# Designing a minibinder against a DUF6968 domain-containing protein

The target is a DUF6968 domain-containing protein from Sphingomonadales.

Target sequence: MKTPSDVGDIVASRIFDREDGKVSLSFHKPGPYPDPELDADPDDPPWRCFYTIAFPDGETKRSYSVGIDSIQALLLAFAGAMQALQYVGDGTPTRRPPLQWLGEDDLGLSIRHFE

Starting binder: SVTKKEIDERGKEVKEFGKENGILTEIDPYIMKRLVQKVLGEEIKNVSEAKEIYEKLSDEDYGKVFLRILRMLSRKDEKFKPFLEEFEELFLNR

The predicted pose of the binder on its target:
């Protein structure tokens, strides 16, 4: 239930289909993240990208990834989000029900070429 | 004192826990370079050098890097706090 002021505006989103309804994924604008465990160089701070997932039952998940710049933070947020979509996250290895996007199991979060 | 082997074993447990909870725990090599720099208090040229230095750290410095990783993970998600608290007890009190 954390709503920090530095989460950032949503810059990209996608809605997935599940048997019981829609699952939404949003990525937030990456921002500088001076972390006390990392170097506190104000000219070269690490970056943080939040993402939010909303499920049909009203559950929401929010987390972030840290990168050396905004692009890396965003790329790592994609990886984090894909992992969060897969598991319930209740302390057990319980998987979430399968998702589809545009009728396919590939959720389209990586670049593909038509062959 | 805590050895690098014991730290590696705990790292595997944390990684598996994160995977099963949908939380990415892997640390990017550039972020790892910054962690090693912070622990040693000196600048490291690049990721390749950071990897070589990291592999040769003392048990104490290796543990300091891992402690910082656990703090970052625990700030990210409180489900990691038990790992942090247990390691703090083991590493800082021994």
């Amino acid at each position: 239930m954390k709503t920090p002021s530095d989460v950032g505006d949503i810059v990209a989103s996608r809605i997935f289909d599940r048997e019981d309804g829609k699952v939404s994924l949003s990525f937030h604008k990456p921002g500088p993240y001076p972390d006390p465990e990392l170097d506190a160089d104000p000219d070269d701070p690490p970056w943080r990208c939040f993402y939010t997932i909303a499920f049909p039952d009203g559950e929401t998940k929010r987390s972030y990834s840290v990168g050396i710049d905004s692009i890396q933070a965003l790329l790592l947020a994609f990886a984090g989000a894909m992992q969060a979509l897969q598991y319930v996250g209740d302390g057990t290895p319980t998987r979430r029900p399968p998702l589809q996007w545009l009728g396919e199991d590939d959720l389209g979060l990586s670049i593909r070429h038509f062959e | 004192s805590v050895t690098k082997k014991e730290i590696d074993e705990r790292g595997k447990e944390v990684k598996e826990f994160g995977k099963e909870n949908g939380i990415l725990t892997e640390i990017d090599p550039y972020i790892m370079k910054r962690l090693v720099q912070k622990v040693l208090g000196e600048e490291i040229k690049n990721v390749s050098e950071a990897k070589e230095i990291y592999e040769k750290l003392s048990d104490e410095d290796y543990g300091k890097v891992f402690l910082r990783i656990l703090r970052m993970l625990s700030r990210k998600d409180e489900k990691f706090k038990p790992f942090l608290e247990e390691f703090e007890e083991l590493f800082l009190n021994r």

Every structure and outcome here is computed, with effects judged from predicted interfaces and nothing measured in a laboratory.

## Variant 1: p.Leu24Tyr/p.Tyr30His

The binder replacements p.Leu24Tyr/p.Tyr30His are predicted to strengthen binding. In a binder loop, Tyr24 rests against target Ala79 and Gly80, as leucine did. On helix 2, His30 keeps the contact with target Ile68 and adds a hydrogen bond to target Gln72. That bond may help, although neither replacement is tested alone. This variant becomes the template, the best design so far, on which new variants are built and against which they are judged.

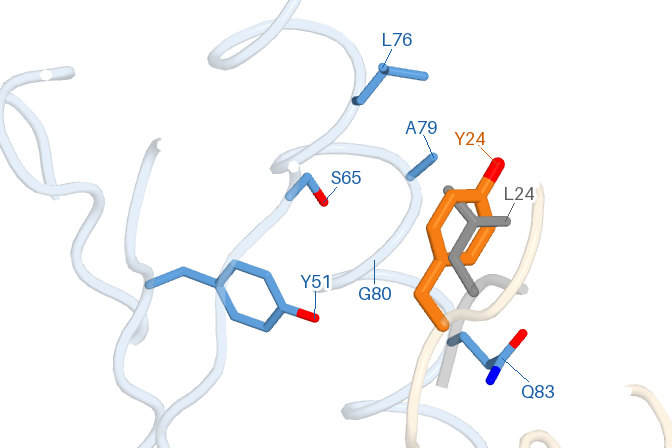
Binder p.Leu24Tyr, with the old side chain gray, the new one orange, and target residues including Ala79 and Gly80 blue. The close-ups each come from a single predicted structure, whose polar contacts are dashed; the text goes by what most predictions agree on, which may be fewer bonds.

## Variant 2: p.Ile31Phe/p.Gln37Glu/p.Lys76Ile

With p.Ile31Phe/p.Gln37Glu/p.Lys76Ile, the modelled interaction gets much weaker. Phe31 on helix 2 retains isoleucine's contacts with target Leu38, Gly67 and Ile68 and also reaches target Pro46 and Val66, so touching more residues is no guarantee of improvement. On helix 4, Ile76 cannot supply lysine's hydrogen bond to the backbone of target Tyr64. Binder Glu37 has no lasting partner.

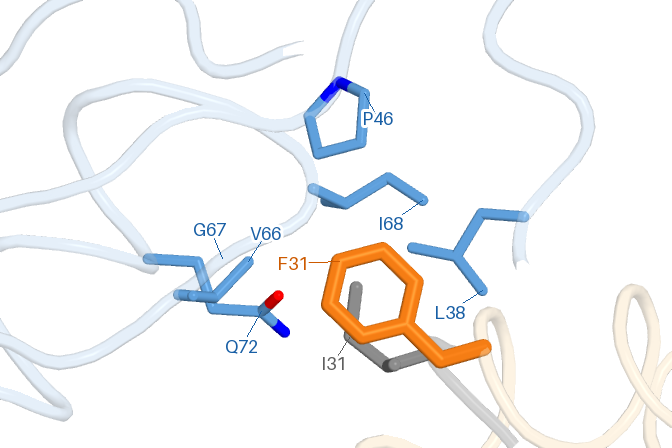
Binder p.Ile31Phe among target Leu38, Pro46, Val66 and Ile68.

## Variant 3: p.Glu20Leu/p.Asn21Ser

The predicted effect of p.Glu20Leu/p.Asn21Ser is strongly negative. In the template, both helix 1 residues hydrogen-bond to the backbone of target Gly91. The variant cannot be placed reliably on the target, so disruption of this loop contact is only a possible cause.

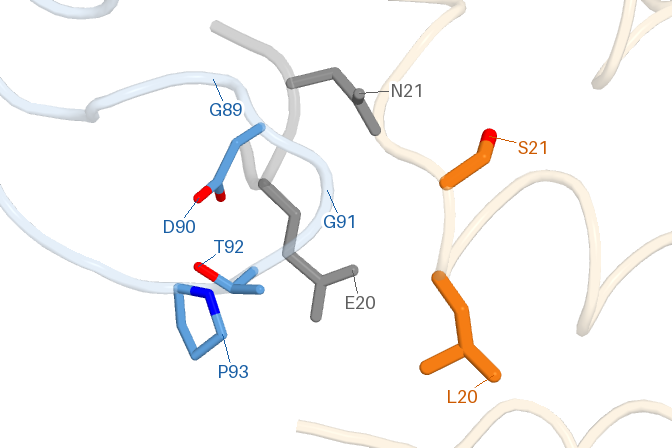
Binder p.Glu20Leu/p.Asn21Ser overlaid on the template's pose, beside target Gly89 to Pro93.

## Variant 4: p.Ile23Tyr/p.Asp28Phe/p.Leu35Ile

The p.Ile23Tyr/p.Asp28Phe/p.Leu35Ile variant is a far poorer predicted binder. The template's loop residues Ile23 and Asp28 hydrogen-bond to target Gln83 and Gln72 respectively, the former through its backbone, while Leu35 on helix 2 meets target Leu38. Phenylalanine lacks aspartate's polar group, but the new arrangement is too uncertain to assign blame.

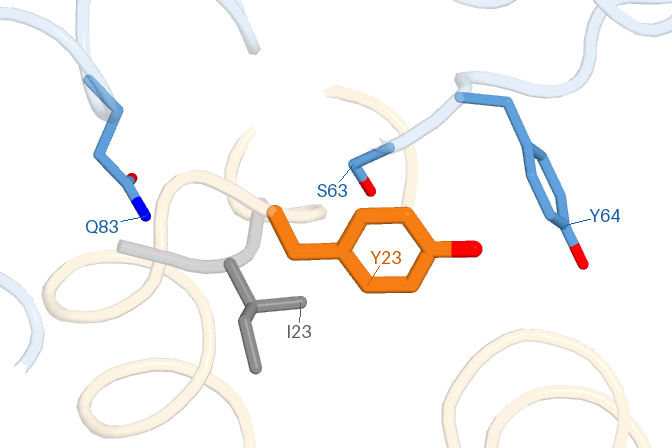
Binder p.Ile23Tyr superimposed on the template's pose, with target Ser63, Tyr64 and Gln83.

## Variant 5: p.Arg75Tyr/p.Lys76Gln

The pair p.Arg75Tyr/p.Lys76Gln is expected to reduce affinity sharply. In the template, Arg75 on helix 4 forms a salt bridge with target Asp35, hydrogen-bonds to target Tyr33 and leans on target Pro36. The replacements remove two positive charges near an acidic target loop, which may matter, though no dependable complex emerges.

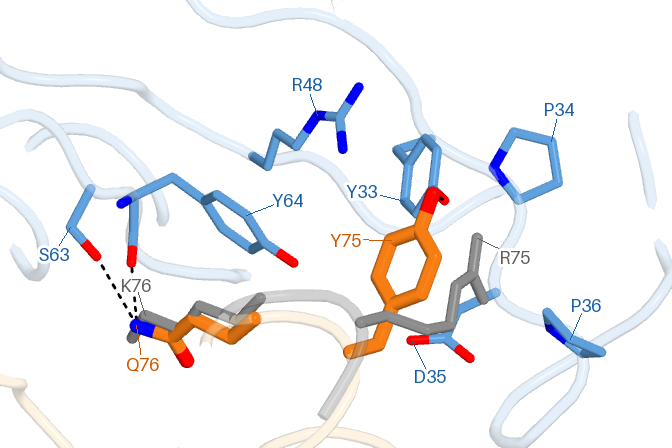
Binder p.Arg75Tyr/p.Lys76Gln with target Tyr33, Asp35 and Tyr64.

## Variant 6: p.Gln37Glu/p.Glu43Pro/p.Lys76Gln

Together, p.Gln37Glu/p.Glu43Pro/p.Lys76Gln are predicted to weaken binding. Gln76 preserves lysine's contacts with target Tyr64 and gains a hydrogen bond to target Ser63, while Glu37 and the loop residue Pro43 make no persistent contact. Binder Arg34 and Lys38 lose their packing against target Leu38, but the contacts at the replaced positions do not explain the decline.

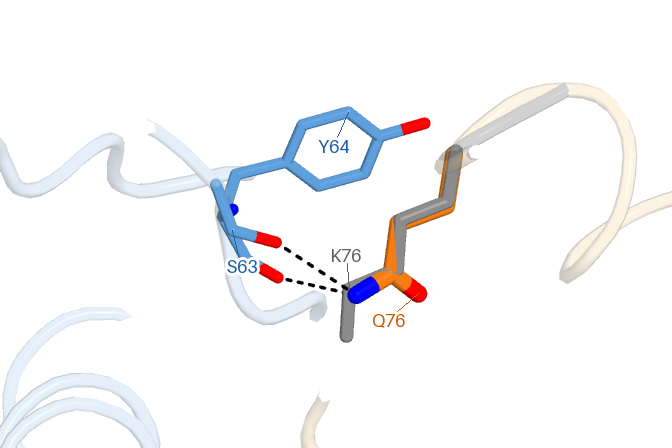
Binder p.Lys76Gln beside target Ser63 and Tyr64.

## Variant 7: p.Leu35Ile/p.Arg68Tyr/p.Arg75Met

For p.Leu35Ile/p.Arg68Tyr/p.Arg75Met, the predicted effect is strongly negative. On helix 4, Tyr68 still touches target Glu37 but forfeits the salt bridge, and Met75 loses the one to target Asp35. Ile35 only grazes target Leu38. Lost charge pairing and looser packing could both contribute.

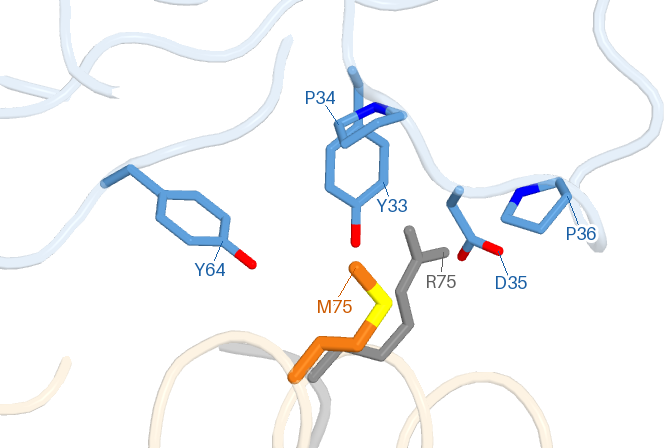
Binder p.Arg75Met near target Tyr33, Asp35 and Pro36.

## Variant 8: p.Gly18Leu/p.Arg34Lys/p.Leu35Asn

The modelled interaction gets far weaker with p.Gly18Leu/p.Arg34Lys/p.Leu35Asn. In the template, Gly18 on helix 1 brushes target Gln83, Arg34 on helix 2 pairs with target Asp44, and both Arg34 and Leu35 cover target Leu38. Polar asparagine may suit that hydrophobic spot poorly, but the variant has no trustworthy placement to confirm this.

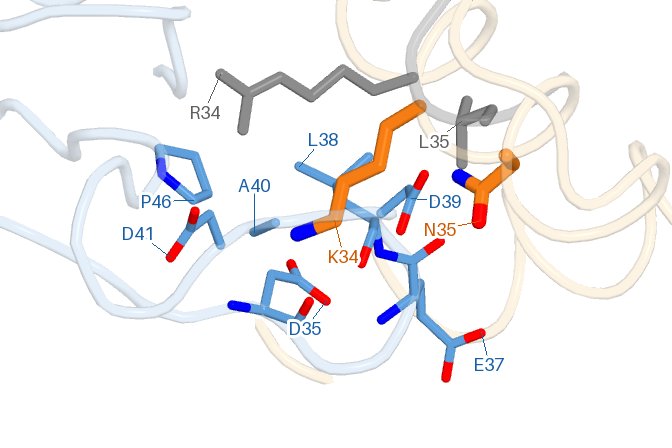
Binder p.Arg34Lys/p.Leu35Asn laid over the template's pose, near target Leu38, Asp39 and Pro46.

## Variant 9: p.Arg34Met/p.Gln37Asn

Predicted binding is essentially unchanged by p.Arg34Met/p.Gln37Asn. Met34 gives up the salt bridge to target Asp44, keeps target Leu38 and Ile68, and adds target Ala40 and Pro46. Asn37 has no steady partner. Nonpolar packing may compensate for the lost charge pair, but the template stays as it is.

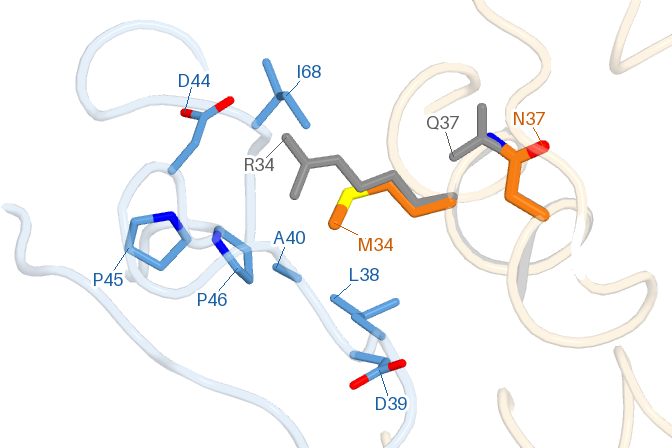
Binder p.Arg34Met/p.Gln37Asn with target Leu38, Ala40, Asp44 and Pro46.

## Variant 10: p.Tyr24Ser/p.Met72Ile/p.Lys76Tyr

The predicted effect of p.Tyr24Ser/p.Met72Ile/p.Lys76Tyr is roughly neutral. Small Ser24 loses the packing against target Ala79 and Gly80, and Ile72 on helix 4 keeps target Glu37 but releases target Leu38. Tyr76 spreads across target Tyr33, Tyr64 and Val66, perhaps offsetting those losses. None is carried forward.

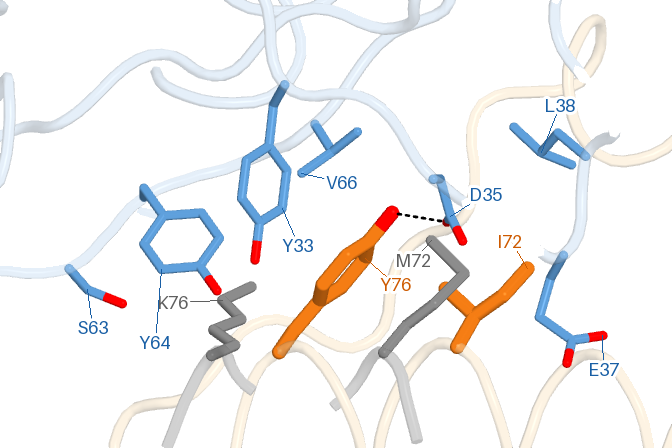
Binder p.Met72Ile/p.Lys76Tyr with target Tyr33, Glu37, Tyr64 and Val66.

## Variant 11: p.Asn21Thr/p.Ile31Val/p.Arg75Glu

Introducing p.Asn21Thr/p.Ile31Val/p.Arg75Glu gives a poorer predicted binder. Thr21 exchanges the hydrogen bond to target Gly91 for one from its backbone to target Lys61, and Val31 trades target Ile68 for target Val66. Glu75 reverses the charge that paired with target Asp35, a plausible part of the cost.

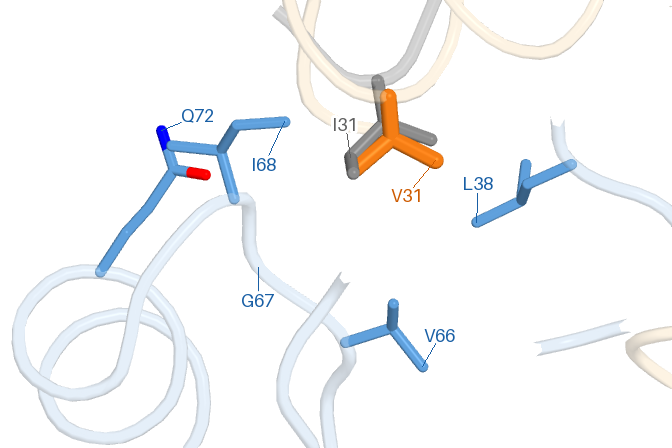
Binder p.Ile31Val among target Leu38, Val66, Gly67 and Ile68.

## Variant 12: p.Tyr24Glu/p.Asp28Asn/p.Met72Gln

With p.Tyr24Glu/p.Asp28Asn/p.Met72Gln, expected affinity stays about the same. Glu24 swaps ring packing for a hydrogen bond to target Ser65. Asn28 keeps the bond to target Gln72 and adds one to the backbone of target Val66, while Gln72 leaves target Leu38 and bonds to target Asp35. Polar gains seem to balance lost packing, and the template is retained.

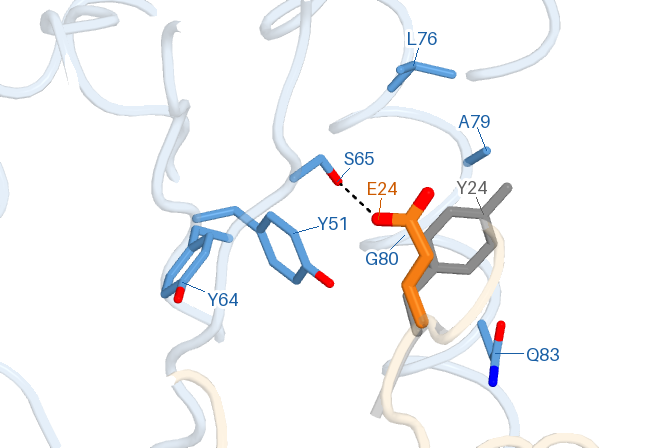
Binder p.Tyr24Glu near target Ser65, Ala79 and Gly80.

## Variant 13: p.Lys19Tyr/p.Glu20Gln/p.Arg75Lys

The combination p.Lys19Tyr/p.Glu20Gln/p.Arg75Lys is expected to enhance affinity greatly. On helix 1, Tyr19 lies against target Gln83 and Tyr87, which lysine scarcely reached. Gln20 retains only target Pro93, but neighboring Asn21 gains a hydrogen bond to the backbone of target Thr92. Lys75 preserves the salt bridge to target Asp35. The broad aromatic ring is a plausible contributor, though no replacement is isolated. All three enter the new template.

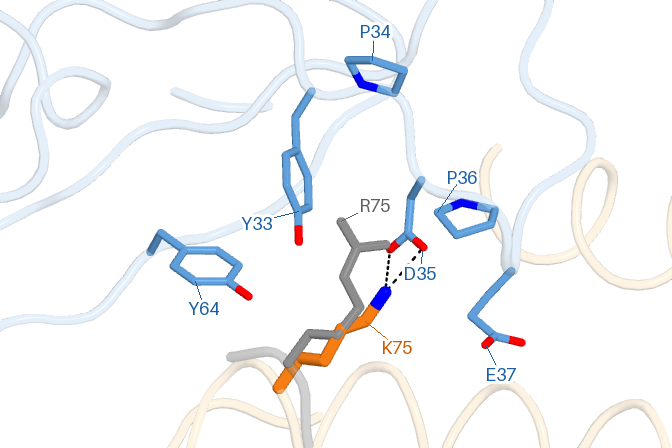
Binder p.Arg75Lys beside target Tyr33, Asp35 and Pro36.

## Variant 14: p.Tyr24Ala/p.Asp28Arg/p.Lys79Arg

Against the new template, p.Tyr24Ala/p.Asp28Arg/p.Lys79Arg is predicted to weaken binding markedly. Ala24 no longer covers target Leu76, Ala79 and Gly80, and Arg28 loses the hydrogen bond to target Gln72. On helix 5, Arg79 gives up lysine's bond to the backbone of target Gly89 and approaches target Lys61, which may repel it. Since Ser24 is tolerated in variant 10, losing the ring may not be the whole explanation.

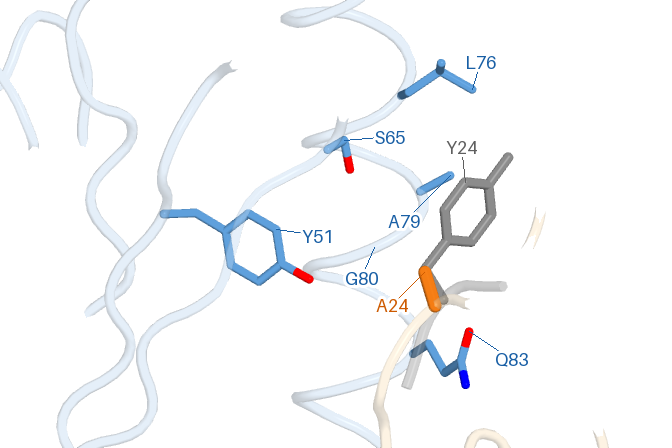
Binder p.Tyr24Ala with target Leu76, Ala79 and Gly80.

## Variant 15: p.Arg34Leu/p.Lys76Val

The p.Arg34Leu/p.Lys76Val variant is a much poorer predicted binder. Leu34 keeps target Leu38 and Ile68 and gains target Asp39, but loses the salt bridge. Val76 touches target Tyr64 without hydrogen-bonding to it. Because Met34 sheds the same salt bridge at little apparent cost, suspicion leans toward Val76.

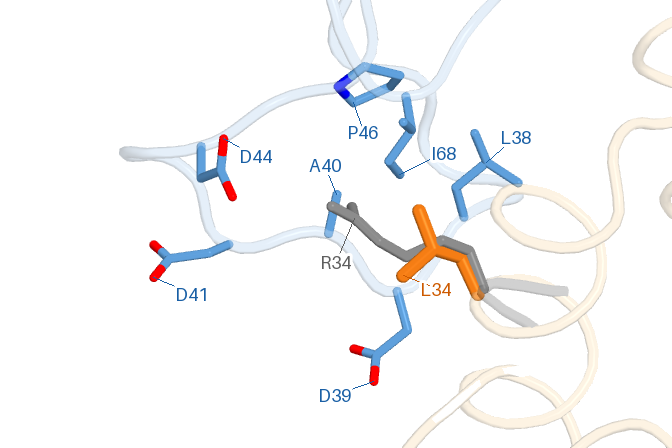
Binder p.Arg34Leu near target Leu38, Asp39, Asp44 and Ile68.

## Variant 16: p.Tyr24Asp/p.Ile31Phe

After p.Tyr24Asp/p.Ile31Phe, the modelled interaction is much weaker. Asp24 merely skims the target helix that tyrosine covered. Phe31 again extends to target Pro46 and Val66, while binder Arg34 loses target Ile68. Both Phe31 variants fare badly, suggesting that the ring disturbs nearby packing, although each carries other replacements.

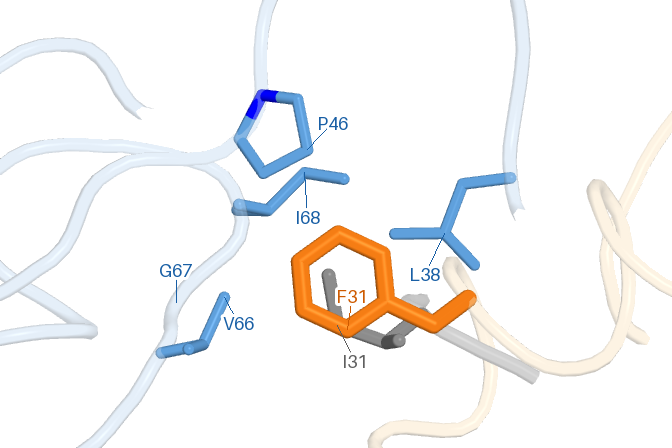
Binder p.Ile31Phe with target Leu38, Pro46, Val66 and Ile68.

## Variant 17: p.Tyr19Ile/p.Gln20Leu/p.Lys75Ser

The replacements p.Tyr19Ile/p.Gln20Leu/p.Lys75Ser are expected to reduce affinity substantially. Ile19 holds target Tyr87 but loses target Gln83, and short, neutral Ser75 cannot form the salt bridge to target Asp35. Leu20 gains backbone bonds to target Asp90 and Gly91, which apparently do not compensate.

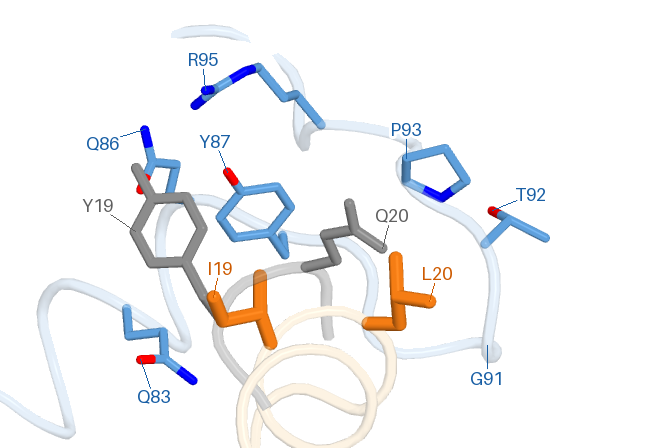
Binder p.Tyr19Ile/p.Gln20Leu beside target Gln83, Tyr87, Gly91 and Pro93.

## Variant 18: p.Tyr19Val/p.Gln20Ile/p.Gly22Trp

For p.Tyr19Val/p.Gln20Ile/p.Gly22Trp, the predicted effect is strongly negative. Val19 loses tyrosine's contacts, and Ile20 leaves target Pro93. In the adjoining binder loop, where glycine made only glancing contact, Trp22 reaches target Tyr87, Gly89 and Pro93. It also bonds to the backbone of target Thr92 as Asn21 loses that bond, so its bulk may displace existing interactions.

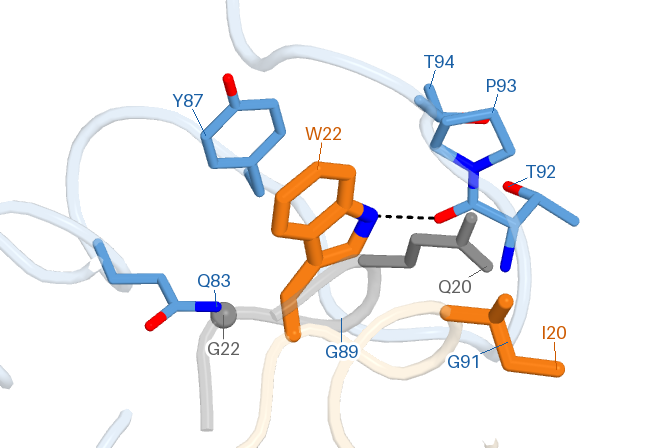
Binder p.Gln20Ile/p.Gly22Trp with target Tyr87, Gly89, Thr92 and Pro93.

## The resulting design

Variant 13 is the best overall and a far better predicted binder than the start, with a confidently modelled interface. It carries p.Lys19Tyr/p.Glu20Gln/p.Leu24Tyr/p.Tyr30His/p.Arg75Lys.

Final binder: SVTKKEIDERGKEVKEFGYQNGIYTEIDPHIMKRLVQKVLGEEIKNVSEAKEIYEKLSDEDYGKVFLRILRMLSKKDEKFKPFLEEFEELFLNR

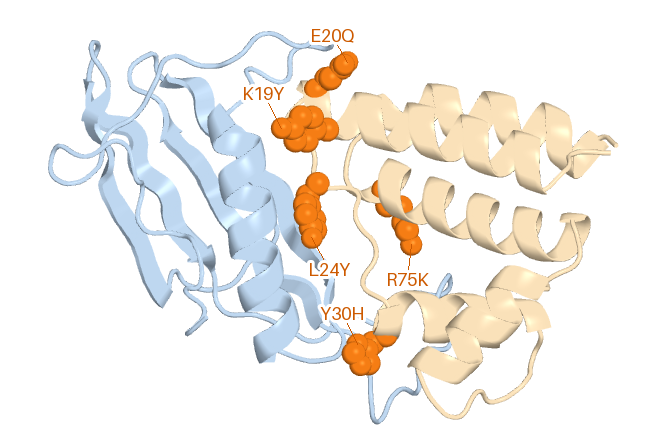
The final complex, with the target pale blue, the binder pale orange, and side chains that differ from the start as orange spheres.

## What this target wants from a binder

Every variant combines replacements, so preferences at single positions are inferences.

Opposite target Asp35 and Glu37, the predictions favor positive charge: lysine or arginine at binder position 75, alongside Arg68 and Arg71. Around target Leu38 and Ile68, they favor aliphatic packing from binder Ile31 and Leu35, with His30 adjacent. Against target Gln83 and Tyr87, they favor an aromatic Tyr19, followed by polar Gln20 and Asn21 along the neighboring target loop.

Binder position 28 accepts aspartate or asparagine to bond with target Gln72. Position 34 accepts arginine or methionine, and position 76 suits lysine, or possibly tyrosine, against target Tyr64. Tyr24 and Met72 supply packing, but appear replaceable when other contacts compensate.

In the binder, the predictions argue against neutral or acidic residues at 75, phenylalanine at 31, bulky residues at 28, isoleucine or valine at 19 and 76, leucine or isoleucine at 20, and the replacements tried at 21 and 35.